Designing a minibinder against a bacterial PilT protein domain protein

This site on a bacterial PilT protein domain protein mixes hydrophobic side chains with many aspartates and glutamates, spread over helices and loops. A binder has to cover the nonpolar surface without stripping water from carboxylates and leaving them unpaired.

Target sequence: MSEERLRFVVDASVGIKLFVDEPLSDRAHALFARLTEDPPAEFYVPDLFYIECANILLKYMRRFGRSLKDSQADLVDLNTLALKPVSTADLMQAALLLASEKNLTAYDACYAVLAQQLNIPLITADEPMAKAVDWAVWLGDFDWFLL

Starting minibinder, 94 residues: MKTEIYRAILRLRLALLEANQARPEPLTSDELAAAQIAAIIAYLRAEGYDVELVDEEEAEEAEEEDEDVVVVEFPIGGRRWFFRLRRRGGRRRR

In silico complex, binder last:
Amino acid sequence: MSEERLRFVVDASVGIKLFVDEPLSDRAHALFARLTEDPPAEFYVPDLFYIECANILLKYMRRFGRSLKDSQADLVDLNTLALKPVSTADLMQAALLLASEKNLTAYDACYAVLAQQLNIPLITADEPMAKAVDWAVWLGDFDWFLL
Amino acid sequence: MKTEIYRAILRLRLALLEANQARPEPLTSDELAAAQIAAIIAYLRAEGYDVELVDEEEAEEAEEEDEDVVVVEFPIGGRRWFFRLRRRGGRRRR
């Protein structure tokens, strides 16, 4: 246990909470702080994660007036996290199957199948996702300060 | 307001981790944690806060009763750390 790195898949519902003050943002910051530990945690994402985050920021710009400058700075910070992207071309077959079985979109299923293939938890701030997928953990149900 | 503090501290801690990994003789995990705590305190003081480490009970009490106090918490070295912040009186914003 103490010799192994913490490894998680995170989705955009968690990632966006680094930049916006929403419910569970404190939990998201505690989770991402694990990237700064020794040994550092490793967070994996399907490569569509980055465009999903950009799209969420675009919605904040349109609906809440977030500036383009601030949103671009958010994306710069996101790139500093050294997340481990995985190509959706490598995930798409399993994602289609899981989506059909669990009534998910293929986009959401990409996260779940990545976590399944790596045999690690998916951390999500989307409660329906956490309930639909046995290896998904809702951000609000986990105390990241426990070992 | 808390979000901007958390982002700045995340960047600071990542920079410290990266610098440590580049050392010929890296700090131990405990030494790195201590360096991160010291850097957080120094950063927050430079930003105009009086900073105090408190335990969880003290953190909960402070948030309930004083709007001028902000508590931020971080996992550092496998433990929870609570930083109670209060702006120094009279300081002007940049």

None of these binders has been made or assayed; structures and binding effects alike are predictions.

1. Changing binder isoleucine 76 to histidine puts the design far behind the start in the prediction. The isoleucine, on strand 2, only grazes target Glu37, yet the variant cannot be placed reliably on the target. So slight a contact does not explain the loss; perhaps the isoleucine supports the binder's own fold.

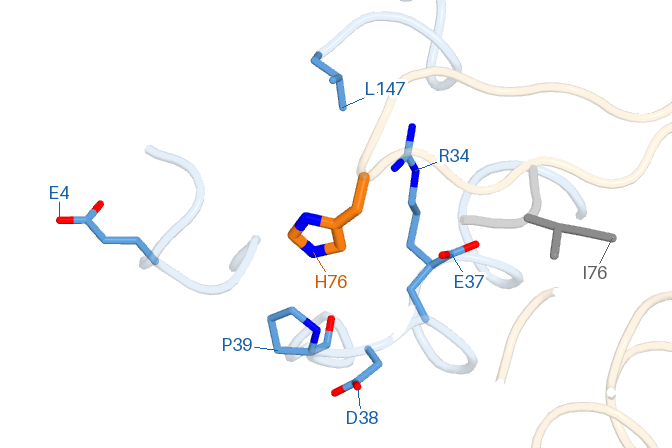
Isoleucine 76 (gray) to histidine (orange), overlaid on the earlier pose, with target residues including Arg34, Glu37 and Asp38 in blue. Dashes in these pictures mark polar contacts in a single prediction; the text goes by what most predictions agree on, which may be fewer bonds.

2. With leucine 10 to phenylalanine, the design is expected to be a much stronger binder, and it becomes the running best. From helix 1, the leucine rests against target Leu81; the ring keeps that contact and reaches target Leu35 and Thr36, while binder Leu14 gives up Leu35. The larger hydrophobic side chain probably fills the space between target helices more completely.

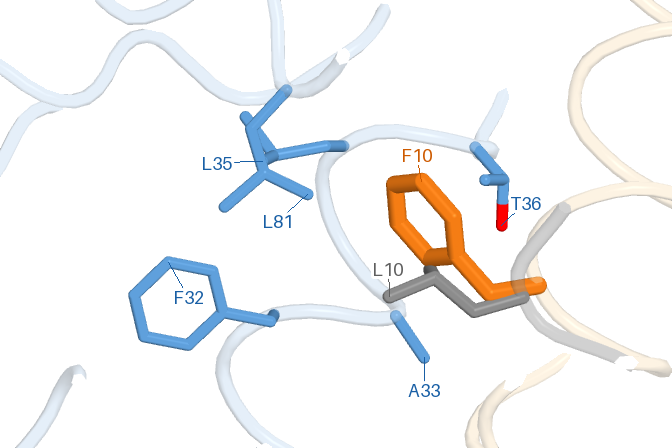
Leucine 10 to phenylalanine, among target Phe32, Leu35, Thr36 and Leu81.

3. Arginine 7 to tyrosine, phenylalanine 10 to asparagine and leucine 32 to methionine together come out far behind in the prediction. In the running best, binder Arg7 forms salt bridges with target Asp74 and Asp77, Phe10 occupies the hydrophobic patch, and Leu32 lies against target Asp38. The variant has no dependable binding geometry. Losing both charge and ring is a plausible cause, though their effects cannot be separated.

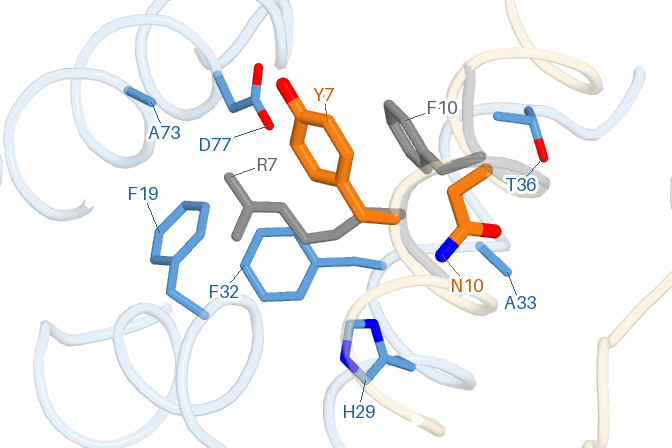
Arginine 7 to tyrosine and phenylalanine 10 to asparagine, overlaid on the earlier pose near target Phe19, Thr36 and Asp77.

4. Proline 75 to asparagine is expected to give a much weaker binder. The proline, on strand 2, nestles against target Ala30, Ala33, Arg34 and Phe145, whereas asparagine only brushes Arg34, Glu37 and Trp144. In this sequence, the amide apparently offers nothing to replace the ring's packing.

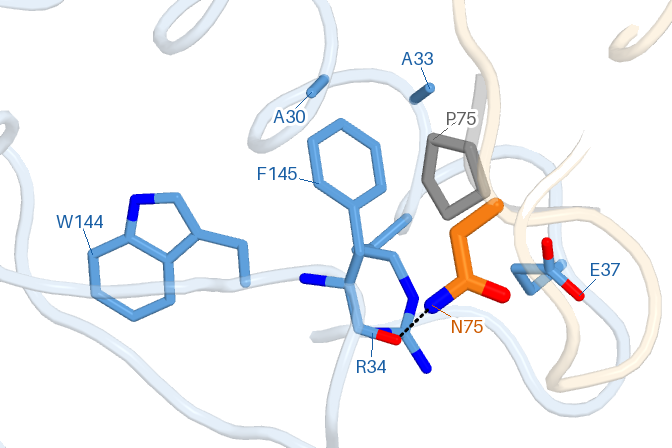
Proline 75 to asparagine, beside target Ala30, Ala33, Arg34 and Phe145.

5. Glutamate 4 to aspartate, phenylalanine 74 to glutamine and tryptophan 81 to phenylalanine come out ahead in the prediction, and all three join Phe10 in the running best. None of the old side chains holds a lasting contact with the target, and of the new ones only Gln74 even grazes it, at Ala33. Binder Tyr6 gains a hydrogen bond to target Asp26. The benefit may be indirect, and no single substitution can be credited.

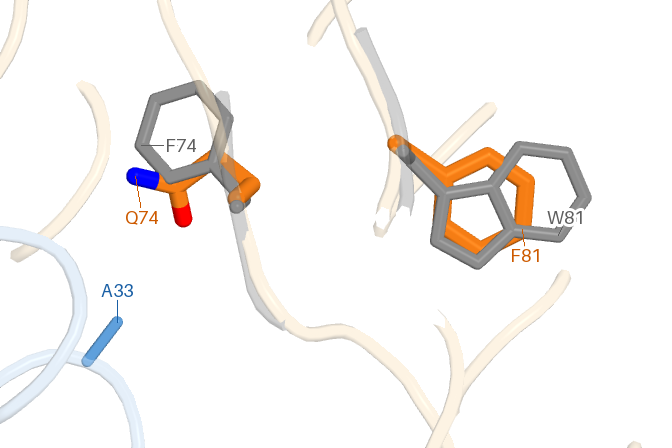
Phenylalanine 74 to glutamine and tryptophan 81 to phenylalanine, with target Ala33.

6. Combining lysine 2 to leucine, arginine 7 to isoleucine and arginine 80 to tyrosine leaves the design far behind in the prediction. Each position loses ionic pairing with the target: 2 with Asp26, 7 with Asp74 and Asp77, and 80 with Asp143. Binder Tyr6 also lets go of Asp26. Ile7 still meets target Phe19, and Tyr80 lies against target Trp144 and Phe145, but packing seems a poor exchange for charge on this acidic surface.

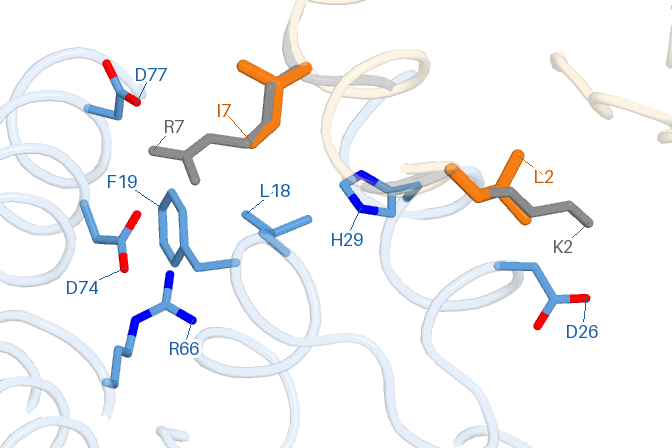
Arginine 7 to isoleucine and lysine 2 to leucine, with target Phe19, Asp26, Asp74 and Asp77.

7. Arginine 7 to histidine, phenylalanine 10 to aspartate and arginine 13 to glutamine are expected to make a far weaker binder. No trustworthy arrangement of the complex emerges. The substitutions remove the arginines that pair with target Asp74, Asp77 and Glu37, and put a carboxylate where the ring meets target Phe32, Leu35, Thr36 and Leu81. Burying a charge there would probably be costly, although any of the three could contribute.

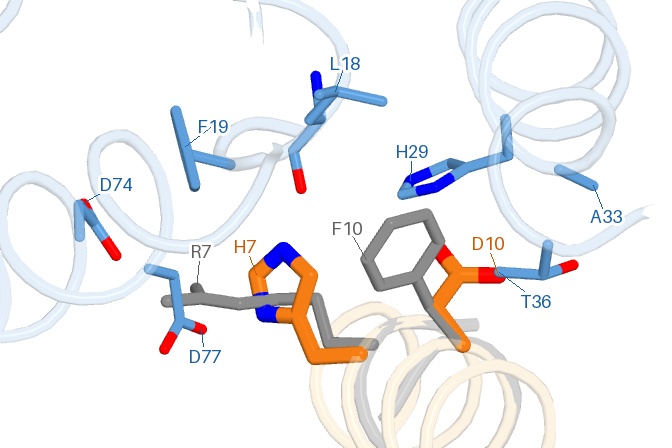
Phenylalanine 10 to aspartate and arginine 7 to histidine, overlaid on the earlier pose near target Phe19, Thr36, Asp74 and Asp77.

8. With tyrosine 6 to tryptophan, glutamine 36 to glutamate and glycine 78 to asparagine, the design falls far behind in the prediction. Trp6 spreads over target Leu18, His29, Phe32 and Ala33 but lacks the hydrogen bond to Asp26, and binder Phe10 loses target Phe32. On helix 2, Glu36 lacks glutamine's bond to the backbone of target Thr36, consistent with losing an amide donor, and binder Ser29 stops bonding to target Asp38. Asn78 merely skims target Arg34. The added bulk seemingly fails to repay the lost hydrogen bonds.

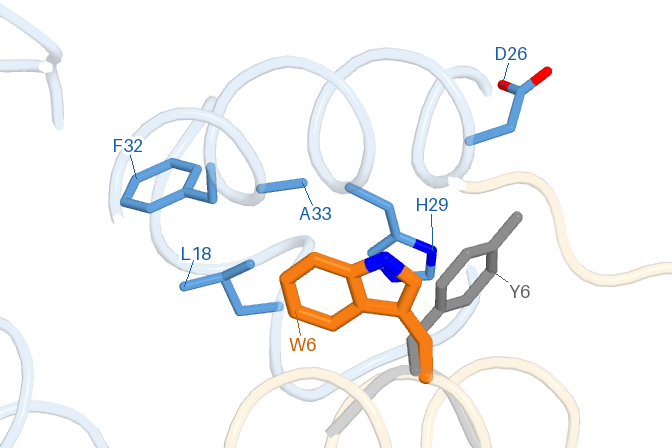
Tyrosine 6 to tryptophan, among target Leu18, Asp26, His29 and Phe32.

9. Proline 75 to asparagine, now made in the running best from trial 5, comes out far behind in the prediction. Close packing on target Ala30, Ala33, Arg34 and Phe145 gives way to glancing contacts with Glu37, Trp144 and Phe145, and binder Tyr6 loses its bond to target Asp26. Here too, the likely cost is packing surrendered without a hydrogen bond in return.

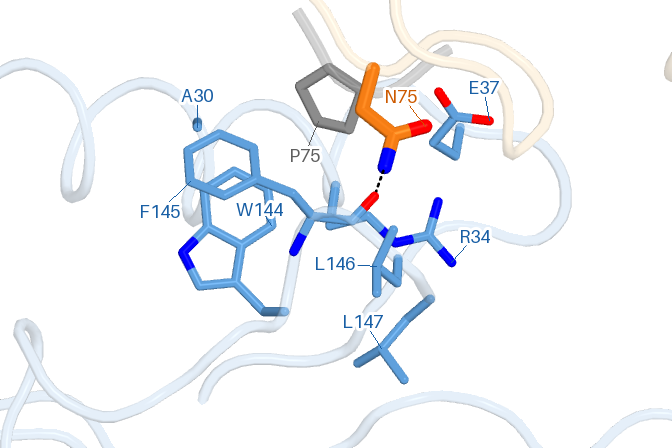
Proline 75 to asparagine, near target Arg34, Glu37, Trp144 and Phe145.

10. Arginine 13, leucine 14 and arginine 80 each change to lysine, and the expected result is a much weaker binder. Lys13 keeps its hold on target Thr36 but loses the salt bridge to Glu37. Lys14 trades packing on Thr36 for a hydrogen bond to the backbone of target Thr80, while Lys80 preserves the contacts with target Asp143 and Phe145. Binder Ser29 also loses its bonds to target Asp38. Positive charge alone appears insufficient; reach and shape probably matter too.

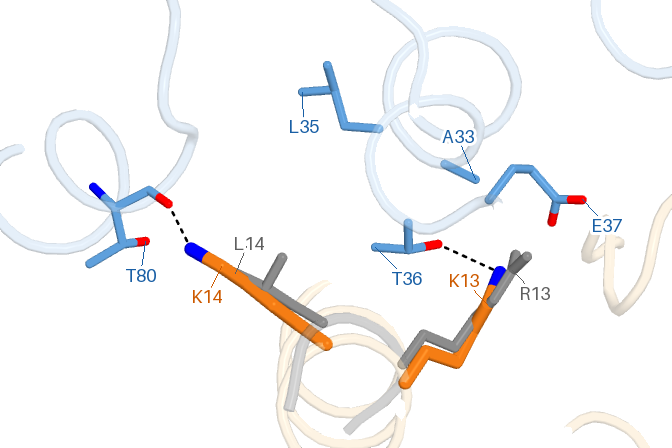
Arginine 13 to lysine and leucine 14 to lysine, with target Thr36, Glu37 and Thr80.

11. Lysine 2 to arginine comes out behind in the prediction. The lysine, in the binder's opening loop, forms a salt bridge with target Asp26, while arginine makes only marginal contact with Asp21 and Asp26. Since the charge is unchanged, the lost pairing is the likely explanation.

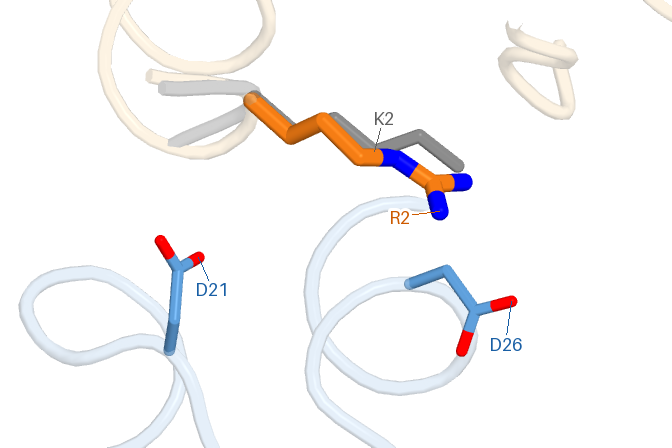
Lysine 2 to arginine, beside target Asp21 and Asp26.

12. Changing tyrosine 6 to phenylalanine is expected to yield a far weaker binder. The ring stays against target His29 and gains Leu18, but without a hydroxyl it cannot bond to Asp26. Salt bridges from binder Lys2 to target Asp26 and from binder Arg13 to target Glu37 also disappear, suggesting a wider shift in seating than one missing bond.

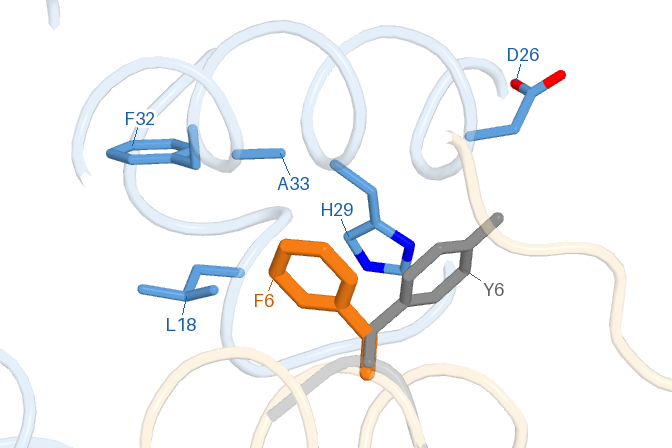
Tyrosine 6 to phenylalanine, with target Leu18, Asp26 and His29.

13. Arginine 11 to tyrosine, proline 75 to alanine and arginine 79 to leucine finish far behind in the prediction. Tyr11 replaces a salt bridge to target Asp77 with a bond to its backbone and packing on Asp77 and Leu81. Ala75 retains only target Phe145, and position 79 loses its faint contact with that ring. Binder Lys2 and Tyr6 both release target Asp26. Lost ion pairs and reduced packing at position 75 may both contribute.

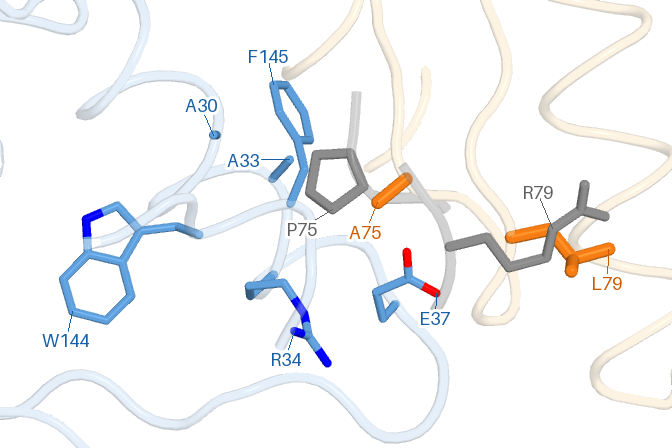
Proline 75 to alanine and arginine 79 to leucine, near target Ala30, Ala33, Arg34 and Phe145.

14. Lysine 2 to arginine, glutamate 73 to arginine and proline 75 to asparagine come out ahead in the prediction, and all are carried into the running best. Arg73 settles against target Phe145, which the glutamate only grazes. Asn75 gives up proline's contacts with the target helix but now hydrogen bonds to the backbone of Phe145 and packs against that residue. Arg2 has no lasting contact and Tyr6 loses its bond to target Asp26, while binder Met1 gains target Ser25, Asp26 and His29. Since the substitutions at 2 and 75 each lose alone, Arg73 plausibly changes their context, perhaps helping the amide find a partner, but it is never tried by itself.

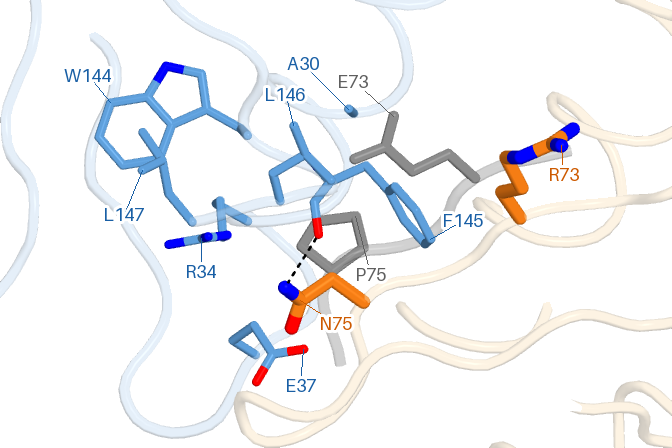
Proline 75 to asparagine and glutamate 73 to arginine, with target Arg34, Trp144, Phe145 and Leu146.

15. With phenylalanine 10 to proline, glutamine 74 to leucine and arginine 80 to isoleucine, a much weaker binder is expected. Its position on the target becomes uncertain. Proline removes the ring from the hydrophobic patch and probably distorts helix 1, though the trial also replaces Arg80, which lies against target Phe145 and Leu146, and Gln74, which brushes Phe145.

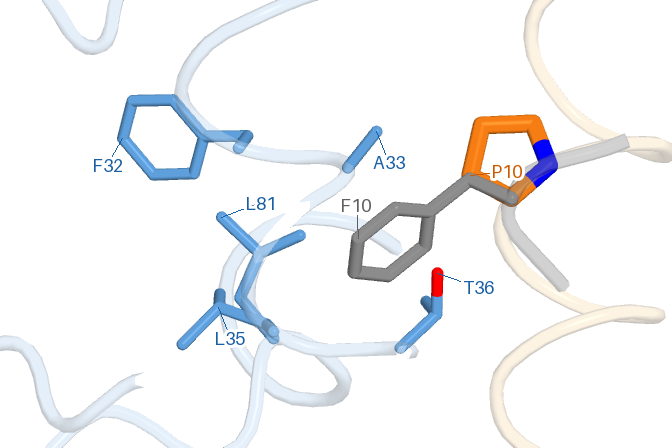
Phenylalanine 10 to proline, overlaid on the earlier pose among target Phe32, Leu35, Thr36 and Leu81.

The best design overall comes from trial 14. It has a confidently modelled interface and is expected to be a much stronger binder than the start, from which it differs by Arg2, Asp4, Phe10, Arg73, Gln74, Asn75 and Phe81.

Final sequence: MRTDIYRAIFRLRLALLEANQARPEPLTSDELAAAQIAAIIAYLRAEGYDVELVDEEEAEEAEEEDEDVVVVRQNIGGRRFFFRLRRRGGRRRR

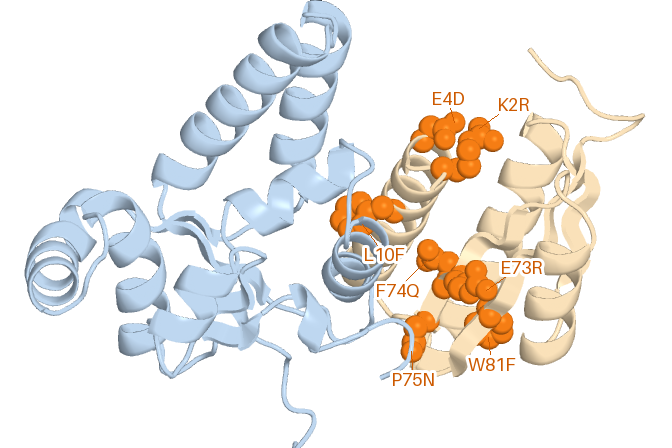
The final complex, with the target pale blue, the binder pale orange and side chains that differ from the start as orange spheres.

Against this target, the predictions favor a hydrophobic anchor surrounded by well-placed polar groups. On binder helix 1, that means phenylalanine at 10 against target Phe32, Leu35, Thr36 and Leu81, tyrosine at 6 against target His29, and arginines at 7, 11 and 13 for target Asp74, Asp77 and Glu37. Binder Leu14 and Leu17 cover target Thr36, while binder Ser29 and Gln36 supply hydrogen bonds to target Asp38 and Thr36.

On the binder's strands, the predictions favor keeping Ile76 and surrounding target Phe145 with Arg73, Asn75, Arg80 and Phe82. Asparagine at 75 is favored only alongside Arg73 and Arg2; otherwise proline does better. They disfavor removing the Tyr6 hydroxyl, and combinations that put a polar residue or proline at 10 or replace the arginines of helix 1 that face the target's carboxylates.